# Reading a Binding Site: Two Helices Against Holo-[Acyl-Carrier-Protein] Synthase

## The target and its site

The target is holo-[acyl-carrier-protein] synthase from a Syntrophomonadaceae bacterium, an enzyme that loads acyl carrier protein with its phosphopantetheine arm. Every structure and every outcome here is computed; no assay stands behind any of them.

Target sequence: MIGIDLIEIERLKAAMLRTGRFKTRVFTPDEISYCESKANPYQSFAARFAAREAFRKLHPSFTAGIQYHEVEVAVGPEGRPFFKLHGEALVRVEKLNIGHIDLSLSHAGDYAMAAAVAVVEYKGG

The binder is a minibinder whose two helices lie across the target's strands. Much of that surface is greasy: target Ile2, Ile4 and Leu6 on one strand, Met113, Ala115, Val117 and Val119 on another. Charged residues punctuate it, among them target Glu8, Arg80, Asp102 and Asp110.

Starting design: NKKKQLKELLKELYKAYIELENEVEKLRKEKGRKDDYKELKKVLKKIQKMFDDLRKRLEKLFAQ

A model of the two together, with the target as the first chain:
């Protein structure tokens, strides 16, 4: 299962600046702290929003009923991003027997982008 | 059937790669940025790298 998304960084920035509730509704406190520590926070915020959209595109059952904060992007020891799933997002991933989700984030020029690859745990015949 | 699952994932990955490149081109046309080839090349190079890294990680995962 593959999900991808691409967004314009300035569109996300504008949405965040238009209403203060967008940032706290979409991102977890840990994500906000991480992104705001960066020289260009909006690149990091945009990549994490793209990651949420990429997650939603992995499977039709992810398109509704999952809150933004349930699809947290965390950073591992080597700086590699990964999904830290909560609530309904976690339940649905387990129900589909997804054993692994690989996440890649990038930004270049005006764009941030994300790709998610879900690997179903296979009990071969 | 690990081999079959990998094959299907690589096909999906390639389709997603093409879709993302098409989306970049579509957004560039809508913004009237047809002249900015340096920026386009930079974005396309990053997309290629992102999907190549994903492909390599998938192949490694299924080789175990």
């Amino acid at each position: 299962m593959i999900g991808i998304d691409l967004i314009e960084i300035e569109r996300l920035k504008a949405a965040m600046l238009r209403t203060g509730r967008f940032k706290t509704r979409v991102f977890t406190p840990d994500e906000i702290s991480y992104c705001e520590s960066k020289a260009n926070p909006y690149q990091s915020f945009a990549a994490r929003f793209a990651a949420r959209e990429a997650f939603r595109k992995l499977h039709p059952s992810f398109t509704a009923g999952i809150q933004y904060h349930e699809v947290e992007v965390a950073v591992g020891p080597e700086g590699r991003p990964f999904f830290k799933l909560h609530g309904e997002a976690l339940v649905r991933v387990e129900k589909l027997n997804i054993g692994h989700i690989d996440l890649s984030l990038s930004h270049a020029g005006d764009y941030a982008m994300a790709a998610a690859v879900a690997v179903v745990e296979y009990k071969g015949g | 059937n690990k081999k079959k699952q990998l094959k299907e994932l690589l096909k999906e990955l390639y389709k997603a790669y093409i879709e993302l490149e098409n989306e970049v081109e579509k957004l560039r046309k809508e913004k009237g940025r047809k002249d900015d080839y340096k920026e386009l090349k930079k974005v396309l190079k990053k997309i290629q790298k992102m999907f190549d890294d994903l492909r390599k990680r998938l192949e490694k995962l299924f080789a175990q």

At each step, one or two mutations are made in the working design, the best binder so far. Try to predict each outcome before reading the result.

## The end of helix 2 and the start of helix 1

Phe62 sits near the end of the binder's helix 2 and packs against target Val119. Were the binder to carry F62L, how would it fare against the target relative to the working design?

Result: Likely worse. The working design stays as it is. The new leucine's contacts can't be read reliably, but it is smaller than phenylalanine and not aromatic, so it probably covers Val119 less well.

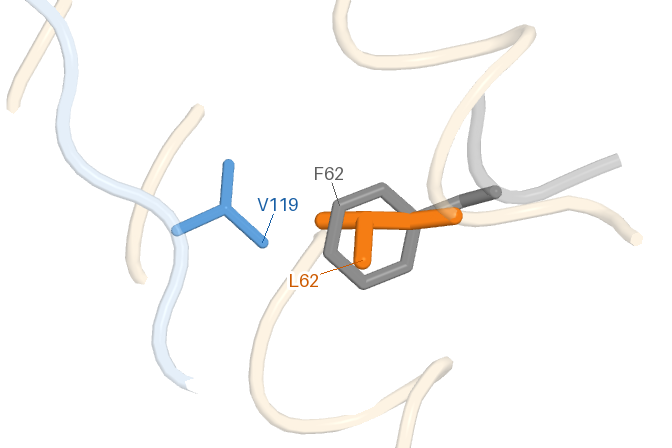
Close-up of F62L with target Val119. In every panel, a dashed line is a polar contact in that particular model; the discussion ignores those that don't recur across predictions.

Glu12, on helix 1, uses its side chain to hydrogen-bond to the backbone of target Met1 and Ile2, and it also rests on Ile2. Does E12R weaken the interaction between the binder and the target?

Result: Yes, it is predicted to weaken it, and the mutation is not kept. No dependable placement emerges for Arg12. Swapping a negative side chain for a positive one probably forfeits the hydrogen bonds glutamate makes.

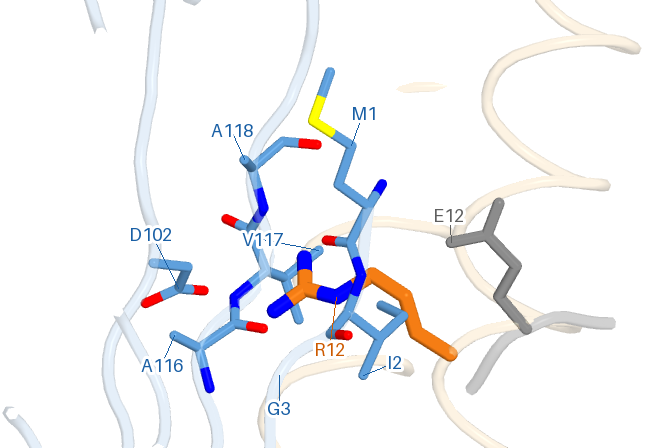
Close-up of E12R, the variant laid onto the earlier design's pose, with target Met1, Ile2, Gly3, Asp102, Ala116, Val117 and Ala118.

The next step makes two mutations at once. Ala16 on helix 1 nestles against target Ile2 and Ile4, while Lys46 on helix 2 lies against target Ala108. True or false: A16Q with K46R would cost the binder some of its binding to the target?

Result: True; some binding is predicted to be lost, and the pair is dropped. Neither new side chain has a trustworthy position. A larger, polar glutamine may suit the two isoleucines poorly, but this step can't separate its effect from that of K46R.

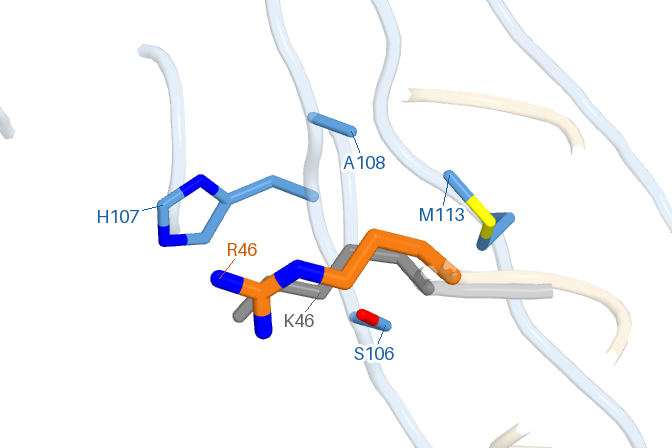
Close-up of K46R with target Ser106, His107, Ala108 and Met113.

Back to Glu12, still hydrogen-bonded to the start of the target's chain. Is binding to the target preserved in the E12H variant?

Result: No, it is predicted to be reduced, so glutamate stays. His12 can't be placed with confidence. Histidine lacks glutamate's full negative charge, and the original hydrogen bonds are probably not replaced.

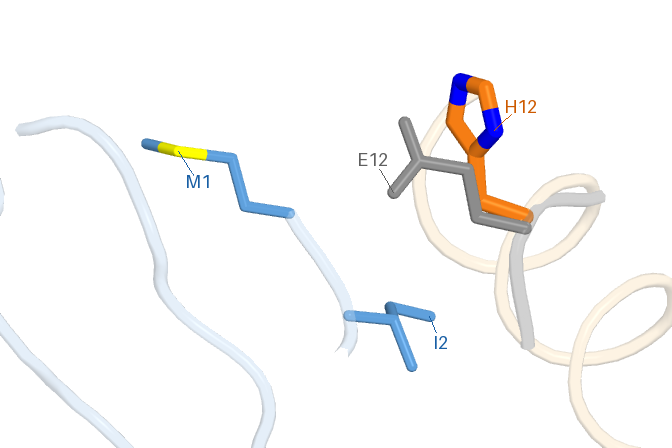
Close-up of E12H with target Met1 and Ile2.

## From the end of helix 1 to the middle of helix 2

Arg28 lies toward the end of helix 1 and only grazes target Tyr111. Were the binder to carry R28M, how would it fare relative to the working design?

Result: Likely better, and R28M joins the working design. Met28 itself settles on no lasting contact with the target. Elsewhere, binder Val43 gains packing on target Met113, while Lys46 gives up Ala108. These contacts don't really explain the gain.

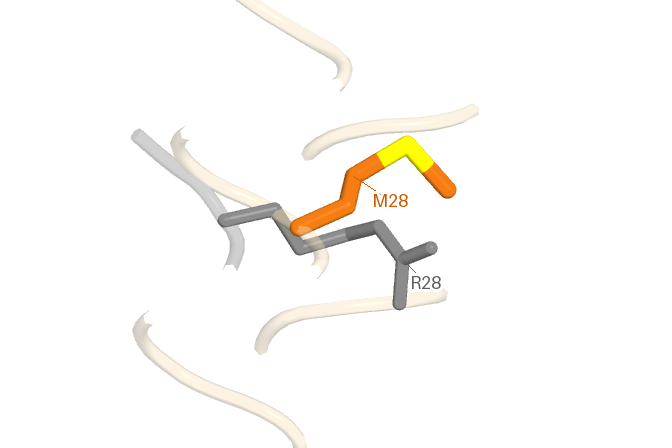
Close-up of R28M, the old binder laid onto the new pose, with no target residue close enough to be drawn.

Phe51, midway along helix 2, packs against target Ile4. Does F51N weaken the interaction between the binder and the target?

Result: Yes, and the predicted loss is large, so phenylalanine remains. Asn51 has no reliable pose. A small, polar side chain is probably a poor substitute for an aromatic ring beside isoleucine.

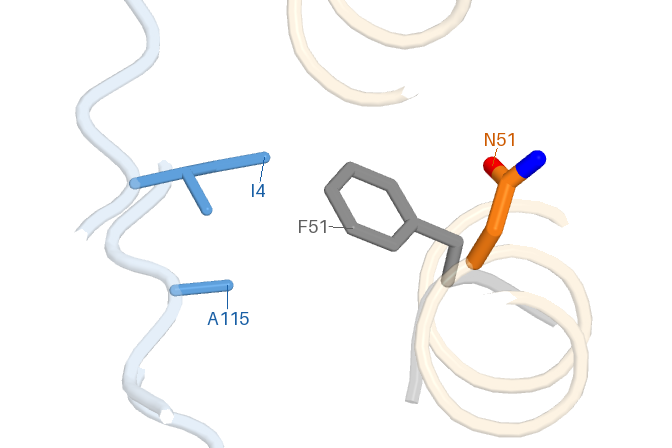
Close-up of F51N with target Ile4 and Ala115.

Phe62 returns, still packed on target Val119, this time facing a larger aromatic replacement. True or false: F62W would cost the binder some of its binding to the target?

Result: True; much of the binding is predicted to be lost, and the mutation is rejected. The model gives no clear position for Trp62. Tryptophan is greasy enough, so its extra bulk may be the difficulty.

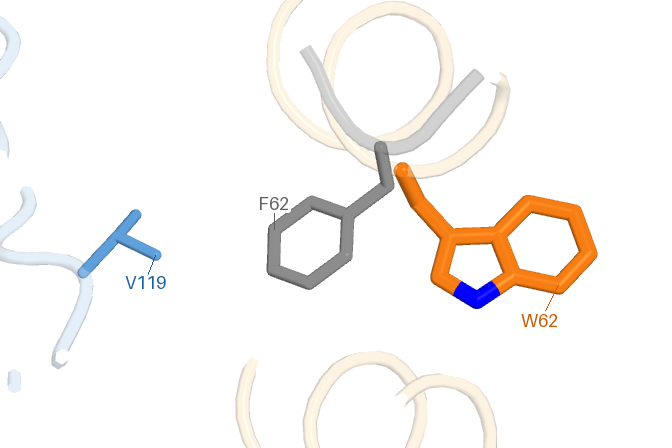
Close-up of F62W with target Val119.

Two neighbors on the same face of helix 2 now change together: Leu58, which covers target Val117, and Phe62, which covers target Val119. Is binding to the target preserved in the L58D, F62D variant?

Result: No, it is predicted to be greatly reduced, and the working design is unchanged. Neither aspartate can be placed with confidence. Putting negative charges beside two valines likely costs greasy contact, though the step can't say how much each mutation contributes.

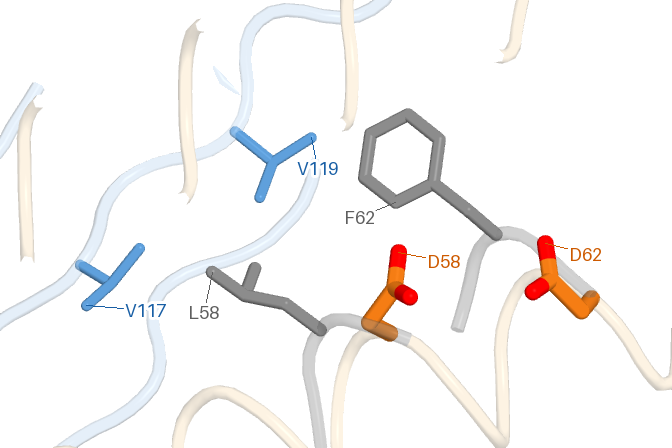
Close-up of L58D and F62D, the variant laid onto the earlier design's pose, with target Val117 and Val119.

## Helix 1 beside Leu6, helix 2 beside Asp102

Glu23 on helix 1 lays its side chain against target Leu6. Were the binder to carry E23D, how would it fare relative to the working design?

Result: Likely worse, and glutamate is kept. Asp23 makes only marginal contact with Leu6. The charge is the same but the side chain is shorter, so reduced reach is the probable reason.

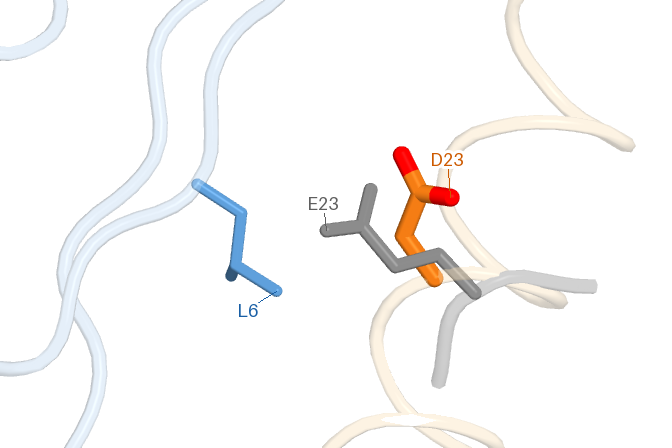
Close-up of E23D with target Leu6.

Ala16 still fits against target Ile2 and Ile4. Does A16E, made alone, weaken the interaction between the binder and the target?

Result: Yes, it is predicted to weaken it, and alanine stays. Glu16 keeps its packing on Ile2 but not on Ile4. Nearby, binder Glu12 packs on target Met1 and hydrogen-bonds to the backbone of Ile2, which evidently doesn't compensate. A larger, charged side chain probably sits badly against the isoleucines.

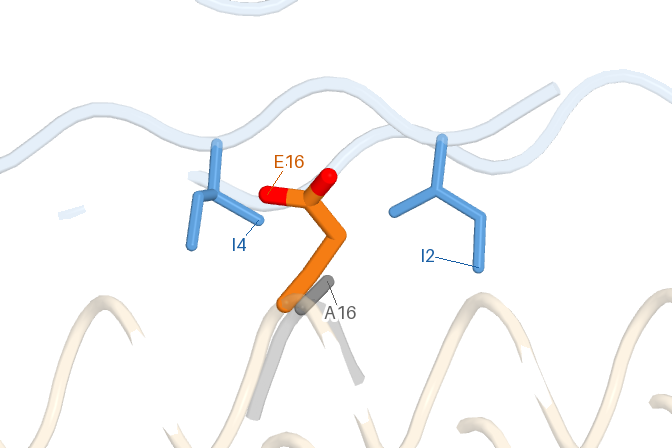
Close-up of A16E with target Ile2 and Ile4.

Arg57 on helix 2 forms a salt bridge with target Asp102 and packs on both Asp102 and Arg80, despite sharing a positive charge with the latter. True or false: R57A would cost the binder some of its binding to the target?

Result: True; binding is predicted to be lost, and arginine stays. Ala57 hardly reaches Asp102. Alanine has no charge with which to form the salt bridge, which likely accounts for the drop.

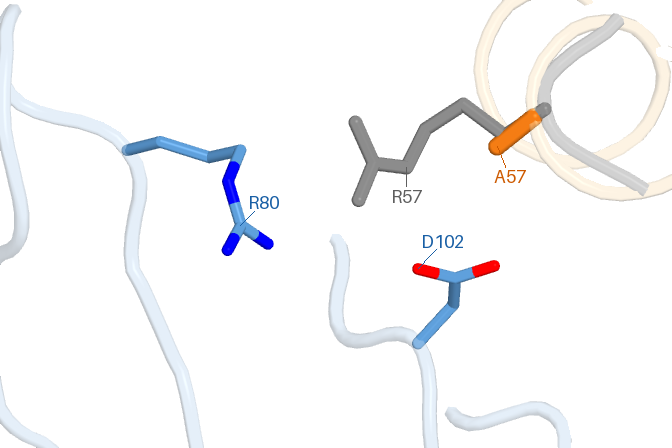
Close-up of R57A with target Arg80 and Asp102.

Val24 on helix 1 makes only slight contact with target Leu6. Is binding to the target preserved in the V24K variant?

Result: No, it is predicted to fall sharply, and valine stays. Lys24 has no dependable position. A positive charge is probably unwelcome near greasy Leu6, although Val24's faint contact alone wouldn't suggest so large a loss.

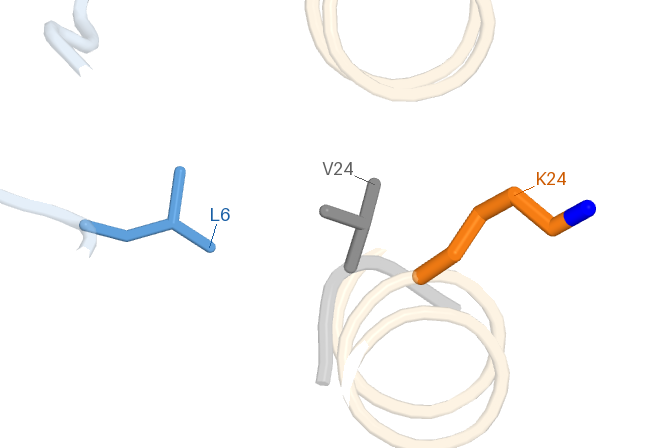
Close-up of V24K with target Leu6.

## From His100 to Tyr111

Leu61, near the end of helix 2, packs on target His100. Were the binder to carry L61Y, how would it fare relative to the working design?

Result: Likely much better, and L61Y joins the working design. Tyr61 packs on both His100 and Val119. Its larger aromatic side chain probably covers more of this patch than leucine can.

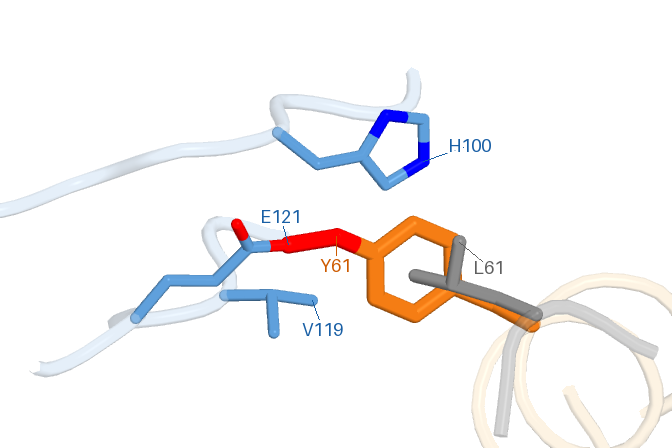
Close-up of L61Y with target His100, Val119 and Glu121.

Glu23 is packed on target Leu6, as before. Does E23W weaken the interaction between the binder and the target?

Result: Yes, by a wide margin in the prediction, and glutamate is retained. Yet Trp23 packs on Leu6 and on Tyr111 as well. The contacts don't explain the loss; the strain of fitting so bulky a side chain is one possibility.

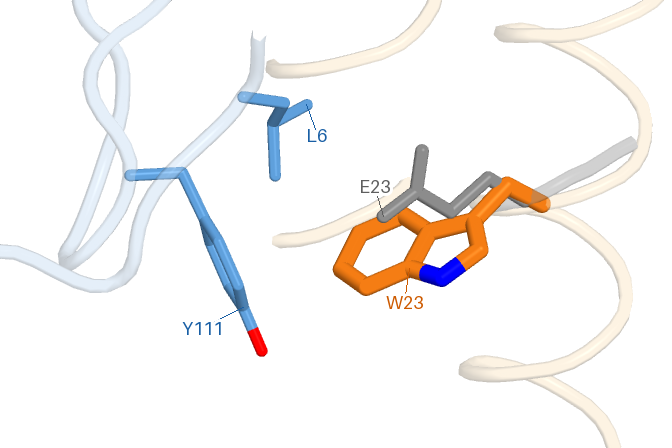
Close-up of E23W with target Leu6 and Tyr111.

Two mutations now fall near the turn between the helices. Lys31 hydrogen-bonds to target Tyr111; Glu39 packs on target Gly109 and hydrogen-bonds to the backbone of Asp110. True or false: K31R with E39L would cost the binder some of its binding to the target?

Result: False; it is predicted to gain binding, and both mutations enter the working design. Arg31 forms a salt bridge with target Glu8, though it also lies near the like-charged Arg11. Leu39 only skims Ala108, Gly109 and Tyr111. Elsewhere, binder Leu27 gains packing on Leu6 and Asp53 a salt bridge with Arg80, while Ala16 loses Ile4 and Glu23 loses Leu6. The new salt bridge with Glu8 may help, but the two mutations' shares can't be separated.

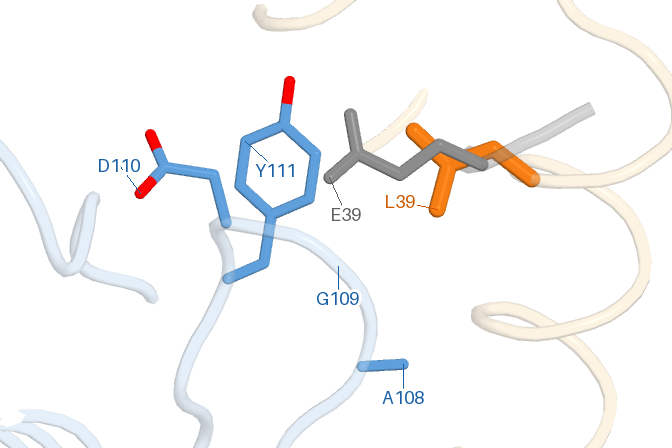
Close-up of E39L with target Ala108, Gly109, Asp110 and Tyr111.

Met50 on helix 2 packs among target Ser104, Ser106, Met113 and Ala114. Is binding to the target preserved in the M50Q variant?

Result: No, it is predicted to be reduced, and methionine stays. Gln50 gains hydrogen bonds to Ser104, including its backbone, but keeps packing only on that residue. Around it, binder Leu20 gains Leu6 and Lys46 gains Ala108, while Leu9, Lys42 and Val43 lose Val119, Ala108 and Met113 in turn. The polar side chain probably gives up more greasy contact than its hydrogen bonds repay.

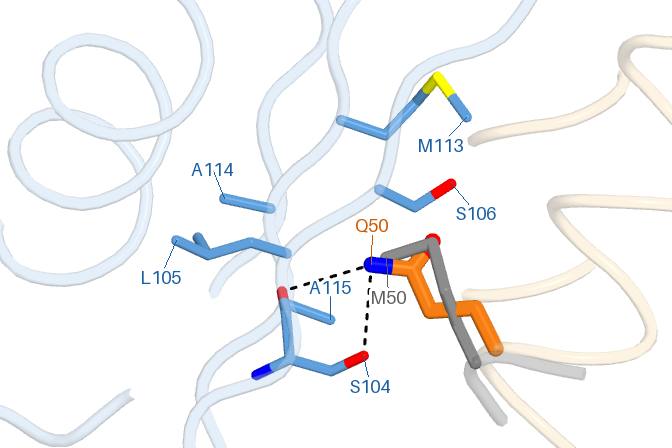
Close-up of M50Q with target Ser104, Leu105, Ser106, Met113, Ala114 and Ala115.

Glu23 now just brushes target Ile4 and Leu6, while Leu27 packs on Leu6, Glu8 and Tyr111. Were the binder to carry E23M and L27K together, how would it fare relative to the working design?

Result: Likely on par, so the working design is left alone. Met23 packs on Ile4, Asp5 and Leu6; Lys27 keeps Glu8 and Tyr111 but gives up Leu6. A greasy gain at one position may offset a loss at the other, but the pair can't confirm that.

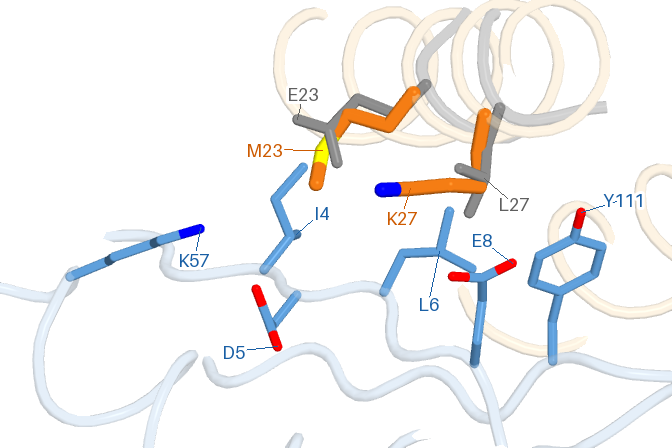
Close-up of L27K and E23M with target Ile4, Asp5, Leu6, Glu8, Lys57 and Tyr111.

The best design overall carries R28M, L61Y, K31R and E39L, and is predicted to bind far better than the starting design.

Final design: NKKKQLKELLKELYKAYIELENEVEKLMKERGRKDDYKLLKKVLKKIQKMFDDLRKRLEKYFAQ

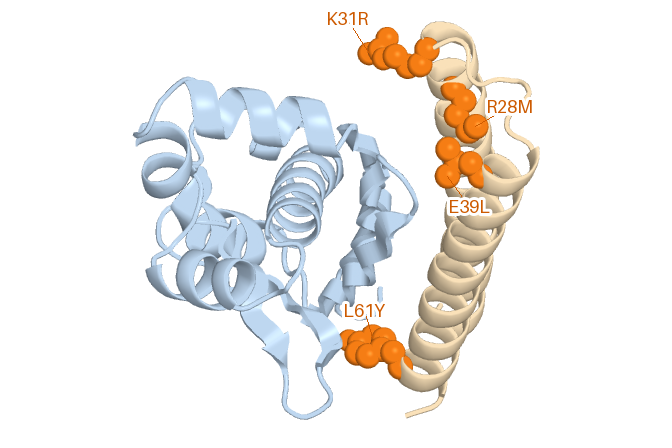
The whole final complex, target pale blue and binder pale orange, with the side chains that differ from the start as orange spheres.

## What this target wants from a binder

The predictions favor a greasy, well-fitted face on helix 2. Phenylalanine suits position 62 better than smaller leucine or larger tryptophan, and position 51 better than asparagine. Methionine at 50 outdoes glutamine, even though glutamine finds hydrogen bonds. Tyrosine at 61 brings the clearest gain, and in the final model it also hydrogen-bonds to target Glu121. Leu58 covers Val117; aspartate there was tried only alongside F62D, so its own cost is unknown.

Helix 1 calls for more variety. Position 12 favors glutamate, facing the backbone at the start of the target's chain, over arginine or histidine. Position 16 favors small alanine: glutamate alone is predicted to be worse, while glutamine was tested only with K46R. Position 24 favors valine over lysine. At 23, aspartate and tryptophan both fare worse than glutamate, and methionine holds level only in company with L27K. Methionine at 28 is favored over arginine for reasons the contacts leave open.

Charge pays where it has a partner: Arg57 with target Asp102, and probably Arg31 with target Glu8, though Arg31 arrived with Leu39 and shares the credit. What to avoid is charge or polarity set against the greasy strands, and bulk added simply to gain contact.